# Reading a nanobody interface, swap by swap

The starting design is a nanobody (VHH) that sits across a patch of helices and loops on its target, a GGDEF domain-containing protein.

Target sequence: MSQQPVRISRQHWQALLAELEDARRQRHLVTYRALIERLKLPSPAMQILTAALEHLAALDAHADRPLRSALVISQGASRLPRPGFFECASRLGRFIGASDGFAAASWHAGEVARVFEFEYPEVP

Starting nanobody: QLQLVESGGGLVQAGGSLRLSCTASGSTYNMGWFRQGPGKEREFVAYITKGGRLTYYADSVKGRFTISRDNAKNTLYLQMNSLKSEDTAVYYCAARESILVTDFVWGKGTRVTVSS

Computed backbone of the complex, before any changes:
């Protein structure tokens, strides 16, 4: 899943973690677009962001933590992550079910709740 | 090869309780329970992460079943309370060998029969 090279800079990576921690503390979701704009990610920004979010999901999964990447959603009315997130979560053994419809939405709401309640390590 | 052996199945009256166990022959990543009722497809029951911190349940068993694991004993548990006839099934232990291996390894199953 994280088979593509991670091209996010250390500075942008640290800023991404800080943005997600702010969202977690405020119990807010954040869109991919807002993150790209606030972090000032270079082109190709969406690919850089999604690769970083998949890497973060793998780190969280390995450390037995809820997936912080669940906080990042598309702008649509569904307020759900892109389909690739659910594929990633399934490969990490965290999502079991169909990636569309009620199962994905139900699981995502639960994962977001778990993220809001979890104490993550400090950003170095 | 990783092997999984379930135990604890049996006959129980509705409203009763049973505890299933599954012993793995080696260390595992995430583990879970699935079940297959008469004439039905195998369905997800419960799942637990390697560290045991996170658990997931099918809606049909939430509040009645509790999954847990003891990594020192390589053992997975399913505490089943308030059993209903609909819980009658063969229960299968499933495990992933590591975070890199997506396929489940399956046990042979243990039968649970809930009589009314």
């Amino acid at each position: 899943m994280s088979q593509q090279p991670v091209r996010i800079s250390r500075q942008h990576w640290q800023a991404l973690l800080a943005e997600l921690e702010d969202a977690r503390r405020q119990r807010h979701l954040v869109t991919y677009r807002a993150l790209i704009e606030r972090l000032k990610l270079p082109s190709p920004a969406m690919q850089i962001l999604t690769a970083a979010l998949e890497h973060l999901a793998a780190l969280d999964a390995h450390a037995d933590r809820p997936l912080r990447s669940a906080l990042v959603i598309s702008q649509g009315a569904s307020r759900l992550p892109r389909p690739g997130f659910f594929e990633c979560a399934s490969r990490l053994g965290r999502f079991i079910g169909a990636s569309d419809g009620f199962a994905a939405a139900s699981w995502h709401a639960g994962e977001v709740a778990r993220v809001f309640e979890f104490e993550y390590p400090e950003v170095p | 090869q990783l092997q999984l052996v379930e135990s604890g199945g049996g006959l129980v009256q509705a409203g009763g309780s049973l505890r299933l166990s599954c012993t793995a022959s080696g260390s595992t990543y995430n583990m879970g329970w699935f079940r297959q009722g008469p004439g039905k497809e195998r369905e997800f029951v419960a799942y637990i992460t390697k560290g045991g911190r996170l658990t997931y349940y099918a809606d049909s068993v939430k509040g009645r079943f509790t999954i847990s694991r003891d990594n020192a004993k390589n053992t997975l548990y399913l505490q089943m309370n308030s059993l209903k006839s609909e819980d009658t099934a063969v229960y299968y232990c499933a495990a992933r060998e590591s975070i890199l291996v997506t396929d489940f390894v399956w046990g042979k199953g243990t039968r649970v029969t809930v009589s009314s």

Numbering runs sequentially along each chain, not by an antibody scheme. Every structure here is computed, and every verdict on binding comes from a predicted interface rather than a measurement.

The binder's Tyr29, Asn30, Tyr47 and Arg96 hydrogen-bond to the target backbone from Arg91 to Gly93. The binder loop from Thr49 to Leu54 meets target Asp64 and Pro66, while the binder's Tyr56 and Ile99 rest against neighboring helices. This design is the current lead until another improves on it.

## Ile99→Pro

Binder Ile99, which lies against target His62 and Leu92, becomes proline. The swap is predicted to destabilize the complex severely, and no reliable pose emerges. Proline probably gives up hydrophobic reach while constraining the loop's backbone.

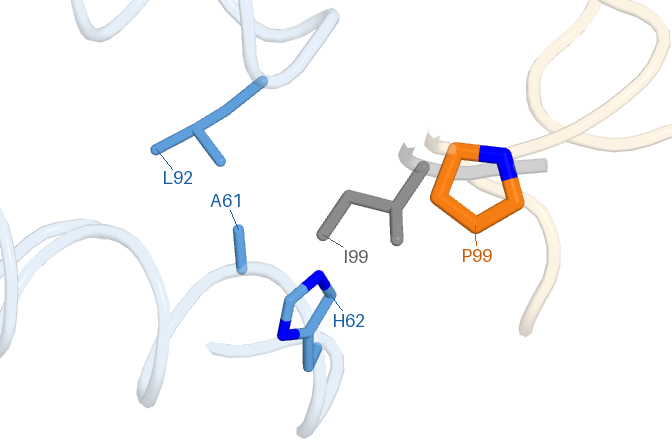
Ile99→Pro beside target Ala61, His62 and Leu92, with the old side chain gray, the new one orange and target residues blue. Here and below, any dashes link polar atoms that lie close in one sampled model; only those that persist from model to model count as bonds in the text.

## Gly51→Arg

Binder Gly51 hydrogen-bonds through its backbone to target Asp64. With arginine here, predicted stability is essentially unchanged, and the current lead stays. Arg51 keeps that bond and leans on target Ala63 and Asp64, and both it and binder Arg53 bond to the Ala63 backbone. The cost of ordering a flexible side chain may cancel these gains.

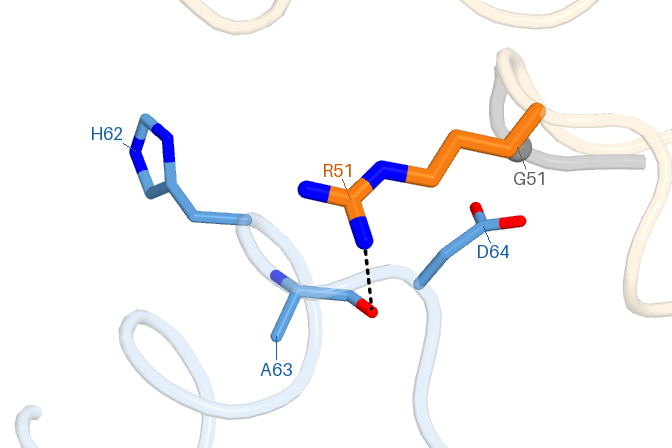
Gly51→Arg beside target His62, Ala63 and Asp64.

## Tyr56→Asp

Aspartate replaces binder Tyr56, whose ring rests on target Trp107 and Arg114. This is computed to be strongly unfavorable, leaving the binder's placement uncertain. A short carboxylate likely cannot cover the same surface, and nearby target Glu111 may repel it.

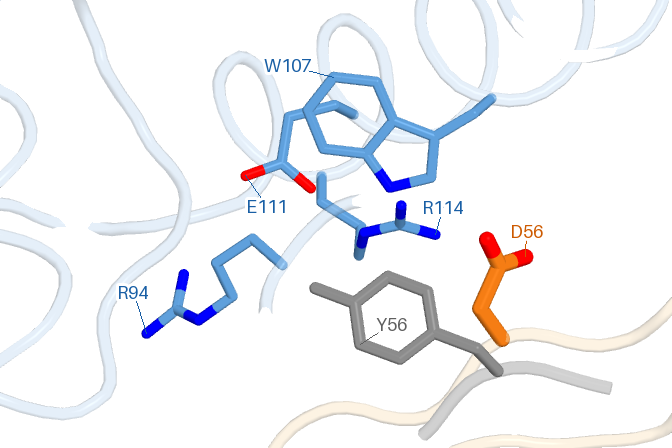
Tyr56→Asp among target Arg94, Trp107, Glu111 and Arg114.

## Tyr56→Phe

The same binder tyrosine, against target Trp107 and Arg114, now becomes phenylalanine. The swap is computed to be neutral and is not kept. Phe56 touches both partners, suggesting that the ring matters more than the hydroxyl.

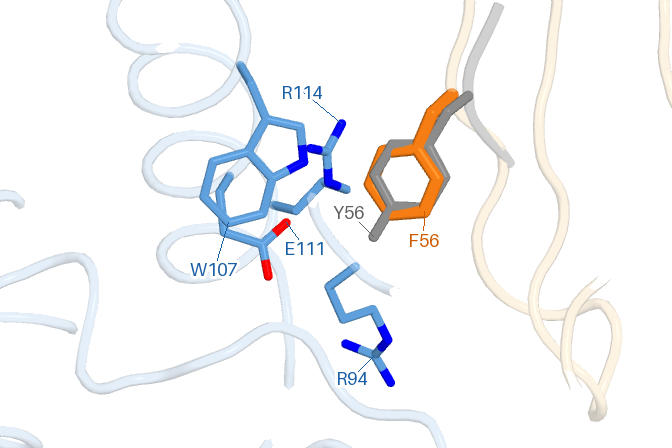
Tyr56→Phe among target Arg94, Trp107, Glu111 and Arg114.

## Tyr29→Glu

Binder Tyr29 hydrogen-bonds to the backbone of target Leu92. Glutamate in its place is predicted to destabilize the complex greatly. There is no dependable pose to inspect, but a charged glutamate cannot donate a hydrogen bond as tyrosine can, and it probably suits the neighboring leucine poorly.

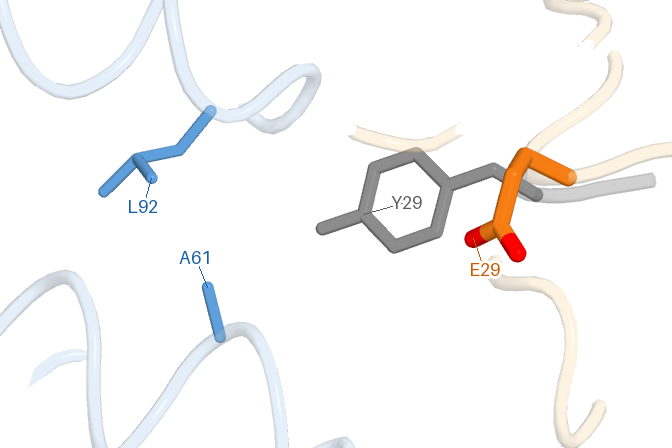
Tyr29→Glu near target Ala61 and Leu92.

## Arg96→Tyr and Ile99→Thr

This design changes both binder Arg96, which bonds to the backbone of target Arg91, and binder Ile99, which touches target His62 and Leu92. The pair is computed to be highly unfavorable, with no convincing docked arrangement. Losing either arginine's bond or isoleucine's nonpolar bulk could be responsible, and their effects cannot be separated.

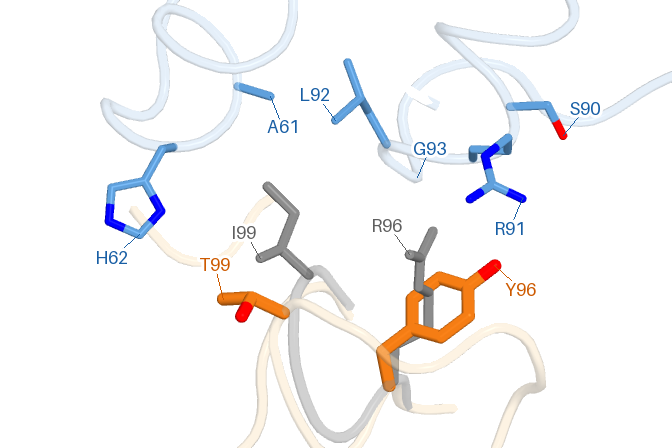
Arg96→Tyr and Ile99→Thr laid onto the earlier design's pose, with target Ala61, His62, Arg91 and Leu92.

## Leu54→Arg

Binder Leu54 sits against target Pro66. Swapping it for arginine is predicted to destabilize the complex sharply, and the binding geometry becomes unreliable. A long cation may be unwelcome so near target Arg65, Arg94 and Arg114.

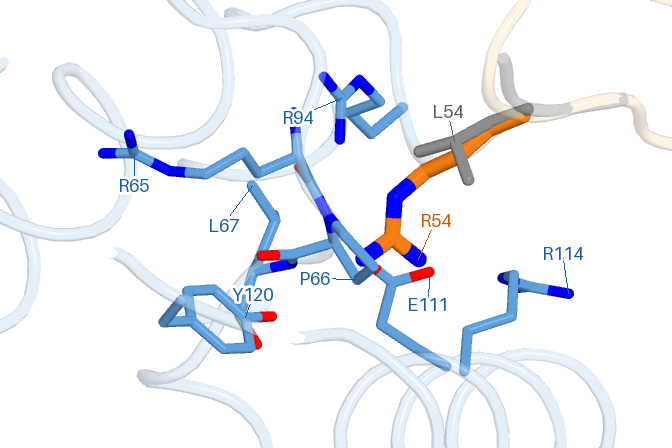
Leu54→Arg laid onto the earlier design's pose, near target Arg65, Pro66, Arg94 and Arg114.

## Gly51→Lys

Lysine replaces binder Gly51, a backbone partner of target Asp64. Computed stability hardly moves, so the current lead keeps glycine. Lys51 retains the bond and lies against Asp64, while binder Gly52 gains a backbone bond to Asp64 and binder Arg53 bonds to the target's Ala63 backbone. As with arginine, extra contacts need not improve predicted binding.

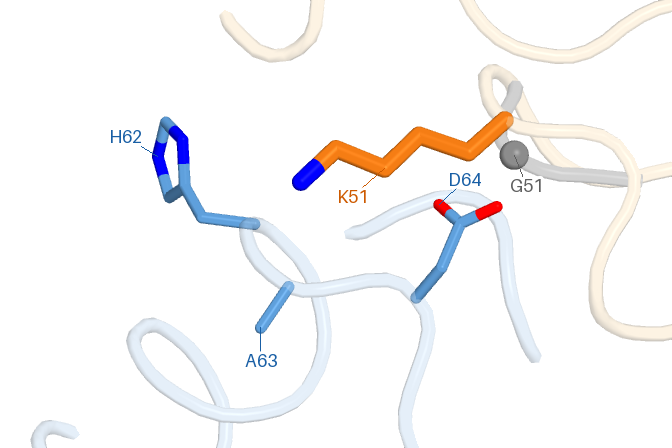
Gly51→Lys beside target His62, Ala63 and Asp64.

## Asn30→Ser

Binder Asn30 hydrogen-bonds to the backbone of target Gly93. Serine here is computed to be unfavorable, and the model cannot place the binder with confidence. Serine is still polar but may be too short to make the bond.

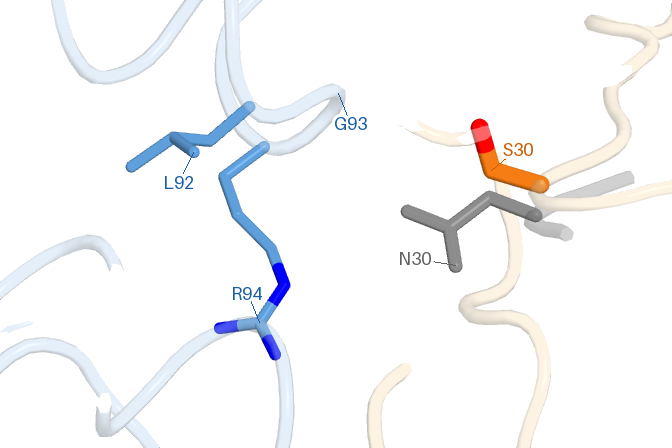
Asn30→Ser near target Leu92, Gly93 and Arg94.

## Gly51→Tyr

Binder Gly51, with its backbone bond to target Asp64, becomes tyrosine. The swap is predicted to stabilize the complex, and this design becomes the current lead. Tyr51 keeps the bond and rests on Asp64, and the backbones of binder Lys50 and Gly52 now bond to that aspartate too. Arginine and lysine also touch Asp64, so the difference may be that a less flexible ring settles the loop better.

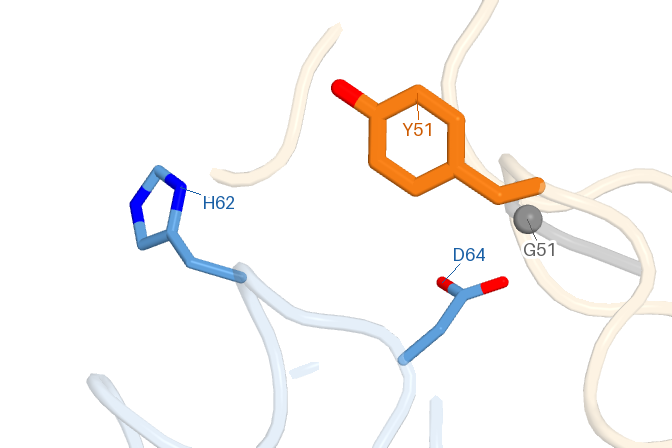
Gly51→Tyr beside target His62 and Asp64.

## Tyr51→Asn and Tyr56→Met

In the current lead, binder Tyr51 engages target Asp64, while binder Tyr56 touches target Trp107 and Arg114 and hydrogen-bonds to Arg94. Replacing them with asparagine and methionine is computed to be very unfavorable. No trustworthy pose remains. Losing the ring at 56 would fit the aspartate and phenylalanine results, but the swap at 51 may contribute.

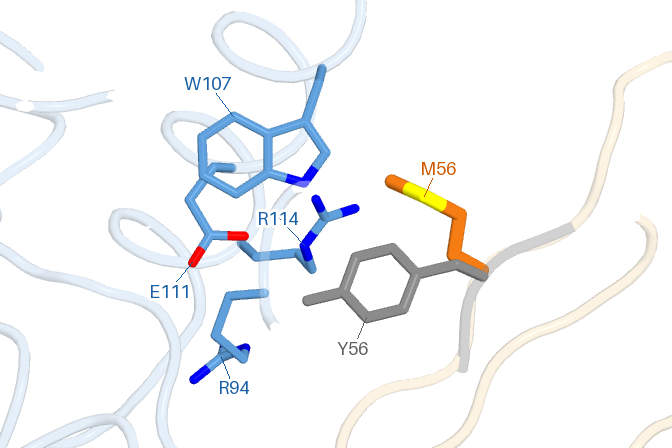
Tyr56→Met laid onto the earlier design's pose, among target Arg94, Trp107, Glu111 and Arg114.

## Thr102→Trp

Binder Thr102 lies against target Arg91. Tryptophan at this position is predicted to destabilize the complex heavily, leaving the docking unresolved. The indole may be too large for the available space.

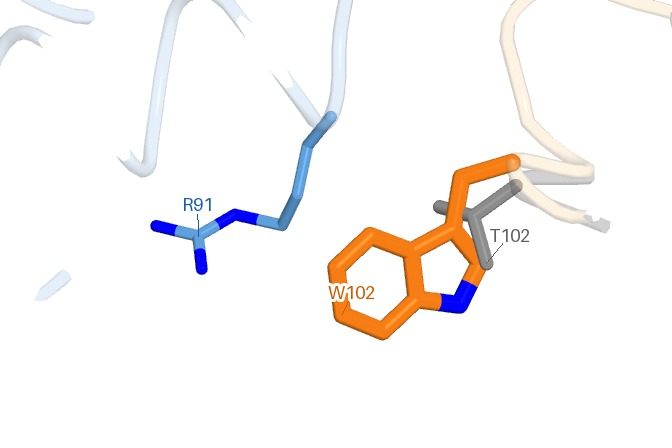
Thr102→Trp beside target Arg91.

## Asp103→Gly

Glycine replaces binder Asp103, which has no persistent contact with the target. This is computed to be favorable, and Gly103 joins Tyr51 in the current lead. Glycine makes no lasting contact either, and binder Thr102 loses its touch on target Arg91, so the contacts do not explain the gain. Altered loop flexibility or charge is a possibility.

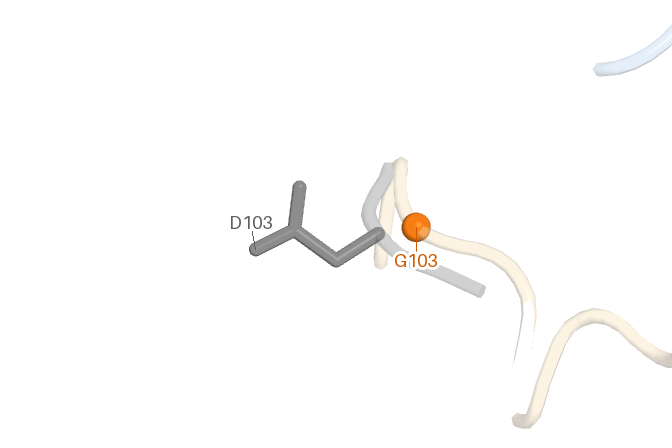
Asp103→Gly, with no target residue close enough to draw.

## Asn30→Thr and Tyr47→Leu

Binder Asn30 and Tyr47 both bond to the backbone of target Gly93, and the tyrosine also covers Gly93 and target Ile96. Together, the swaps are predicted to destabilize the complex. Thr30 only grazes target Leu92 and Gly93, Leu47 just brushes Gly93, and binder Tyr29 loses its bond to Leu92. Binder Phe44 picks up target Ile96, and binder Tyr56 gains packing with target Arg94 and a bond to Glu111. These apparently cannot replace the lost backbone bonds.

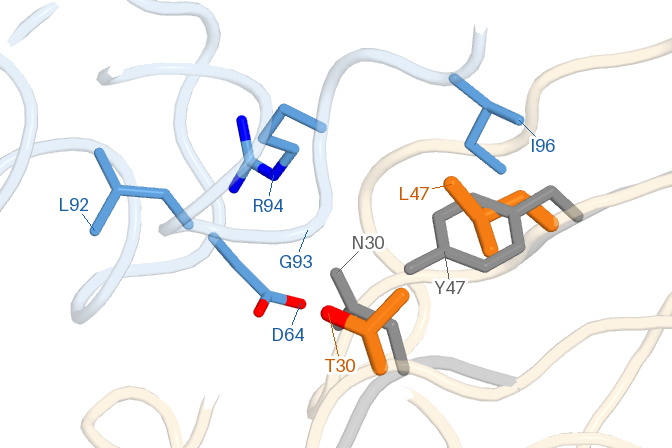
Asn30→Thr and Tyr47→Leu near target Asp64, Leu92, Gly93, Arg94 and Ile96.

## Arg96→His

Binder Arg96 reaches the backbone of target Arg91 with a hydrogen bond. Histidine is computed to be strongly unfavorable here, and yields no credible pose. It probably lacks the necessary reach, and the result shows that changing this arginine alone can spoil the prediction.

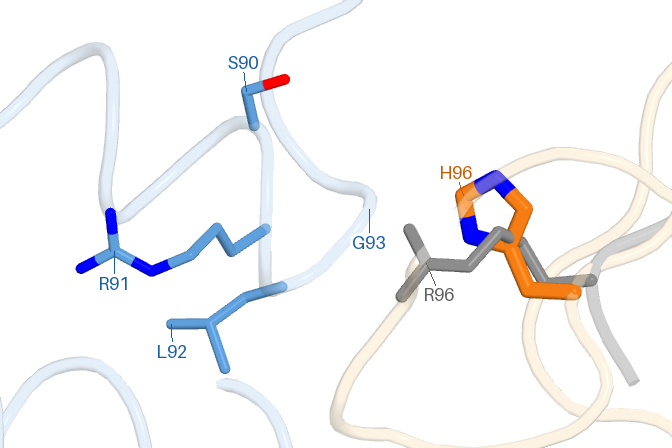
Arg96→His near target Ser90, Arg91, Leu92 and Gly93.

## Gly52→Ser

Serine replaces binder Gly52, whose backbone bonds to target Asp64. The swap is predicted to destabilize the complex severely, and the binder's position is left in doubt. This turn may need backbone angles that glycine adopts easily, or it may have no room for a side chain.

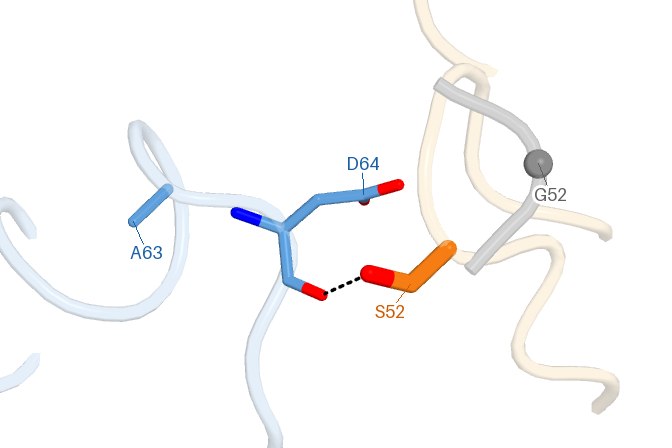
Gly52→Ser beside target Ala63 and Asp64.

## Leu54→Ile and Glu97→Leu

In the current lead, binder Leu54 touches target Asp64, Arg65 and Pro66, while binder Glu97 has no consistent target partner. The combined swap is computed to be favorable, and both changes are kept. Ile54 holds Arg65 and Pro66 and trades Asp64 for target Arg114. Binder Tyr56 regains contact with target Trp107, which varies between models, and Leu97 finds no steady partner. The branched isoleucine may fit better, but Leu97 could act indirectly, so neither earns the credit alone.

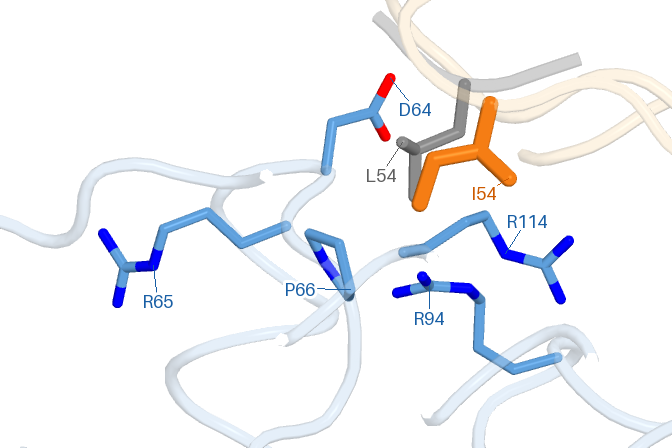
Leu54→Ile among target Asp64, Arg65, Pro66, Arg94 and Arg114.

## Gly51→Tyr, Leu54→Ile, Glu97→Leu and Asp103→Gly together

The best design overall carries these four swaps. Together they are predicted to stabilize the complex greatly relative to the start, although the modelled interface is only moderately confident.

Final nanobody: QLQLVESGGGLVQAGGSLRLSCTASGSTYNMGWFRQGPGKEREFVAYITKYGRITYYADSVKGRFTISRDNAKNTLYLQMNSLKSEDTAVYYCAARLSILVTGFVWGKGTRVTVSS

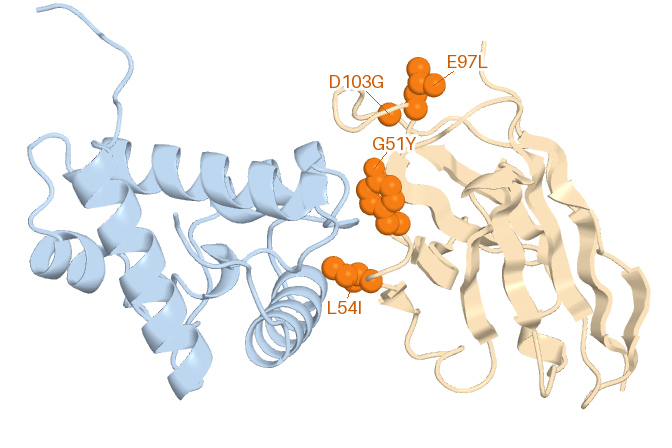
The whole final complex, with the target pale blue, the binder pale orange and side chains that differ from the start as orange spheres.

For this target, the predictions favor a binder that hydrogen-bonds to the target backbone from Arg91 to Gly93, using side chains with the reach of binder Tyr29, Asn30, Tyr47 and Arg96. They also favor wrapping target Asp64 with binder Thr49 and the backbone of residues 50 to 53, with tyrosine at 51 and glycine at 52.

Around that polar core, the preferred binder has an aromatic ring at 56 against target Trp107 and Arg114, a branched hydrophobic residue at 54 against target Pro66, and isoleucine at 99 against target His62 and Leu92. Glycine at binder position 103 is favored without direct contact.

The predictions argue against negative charge at binder positions 29 and 56, arginine at 54, shorter side chains at 30 and 96, serine at 52, proline at 99 and tryptophan's bulk at 102.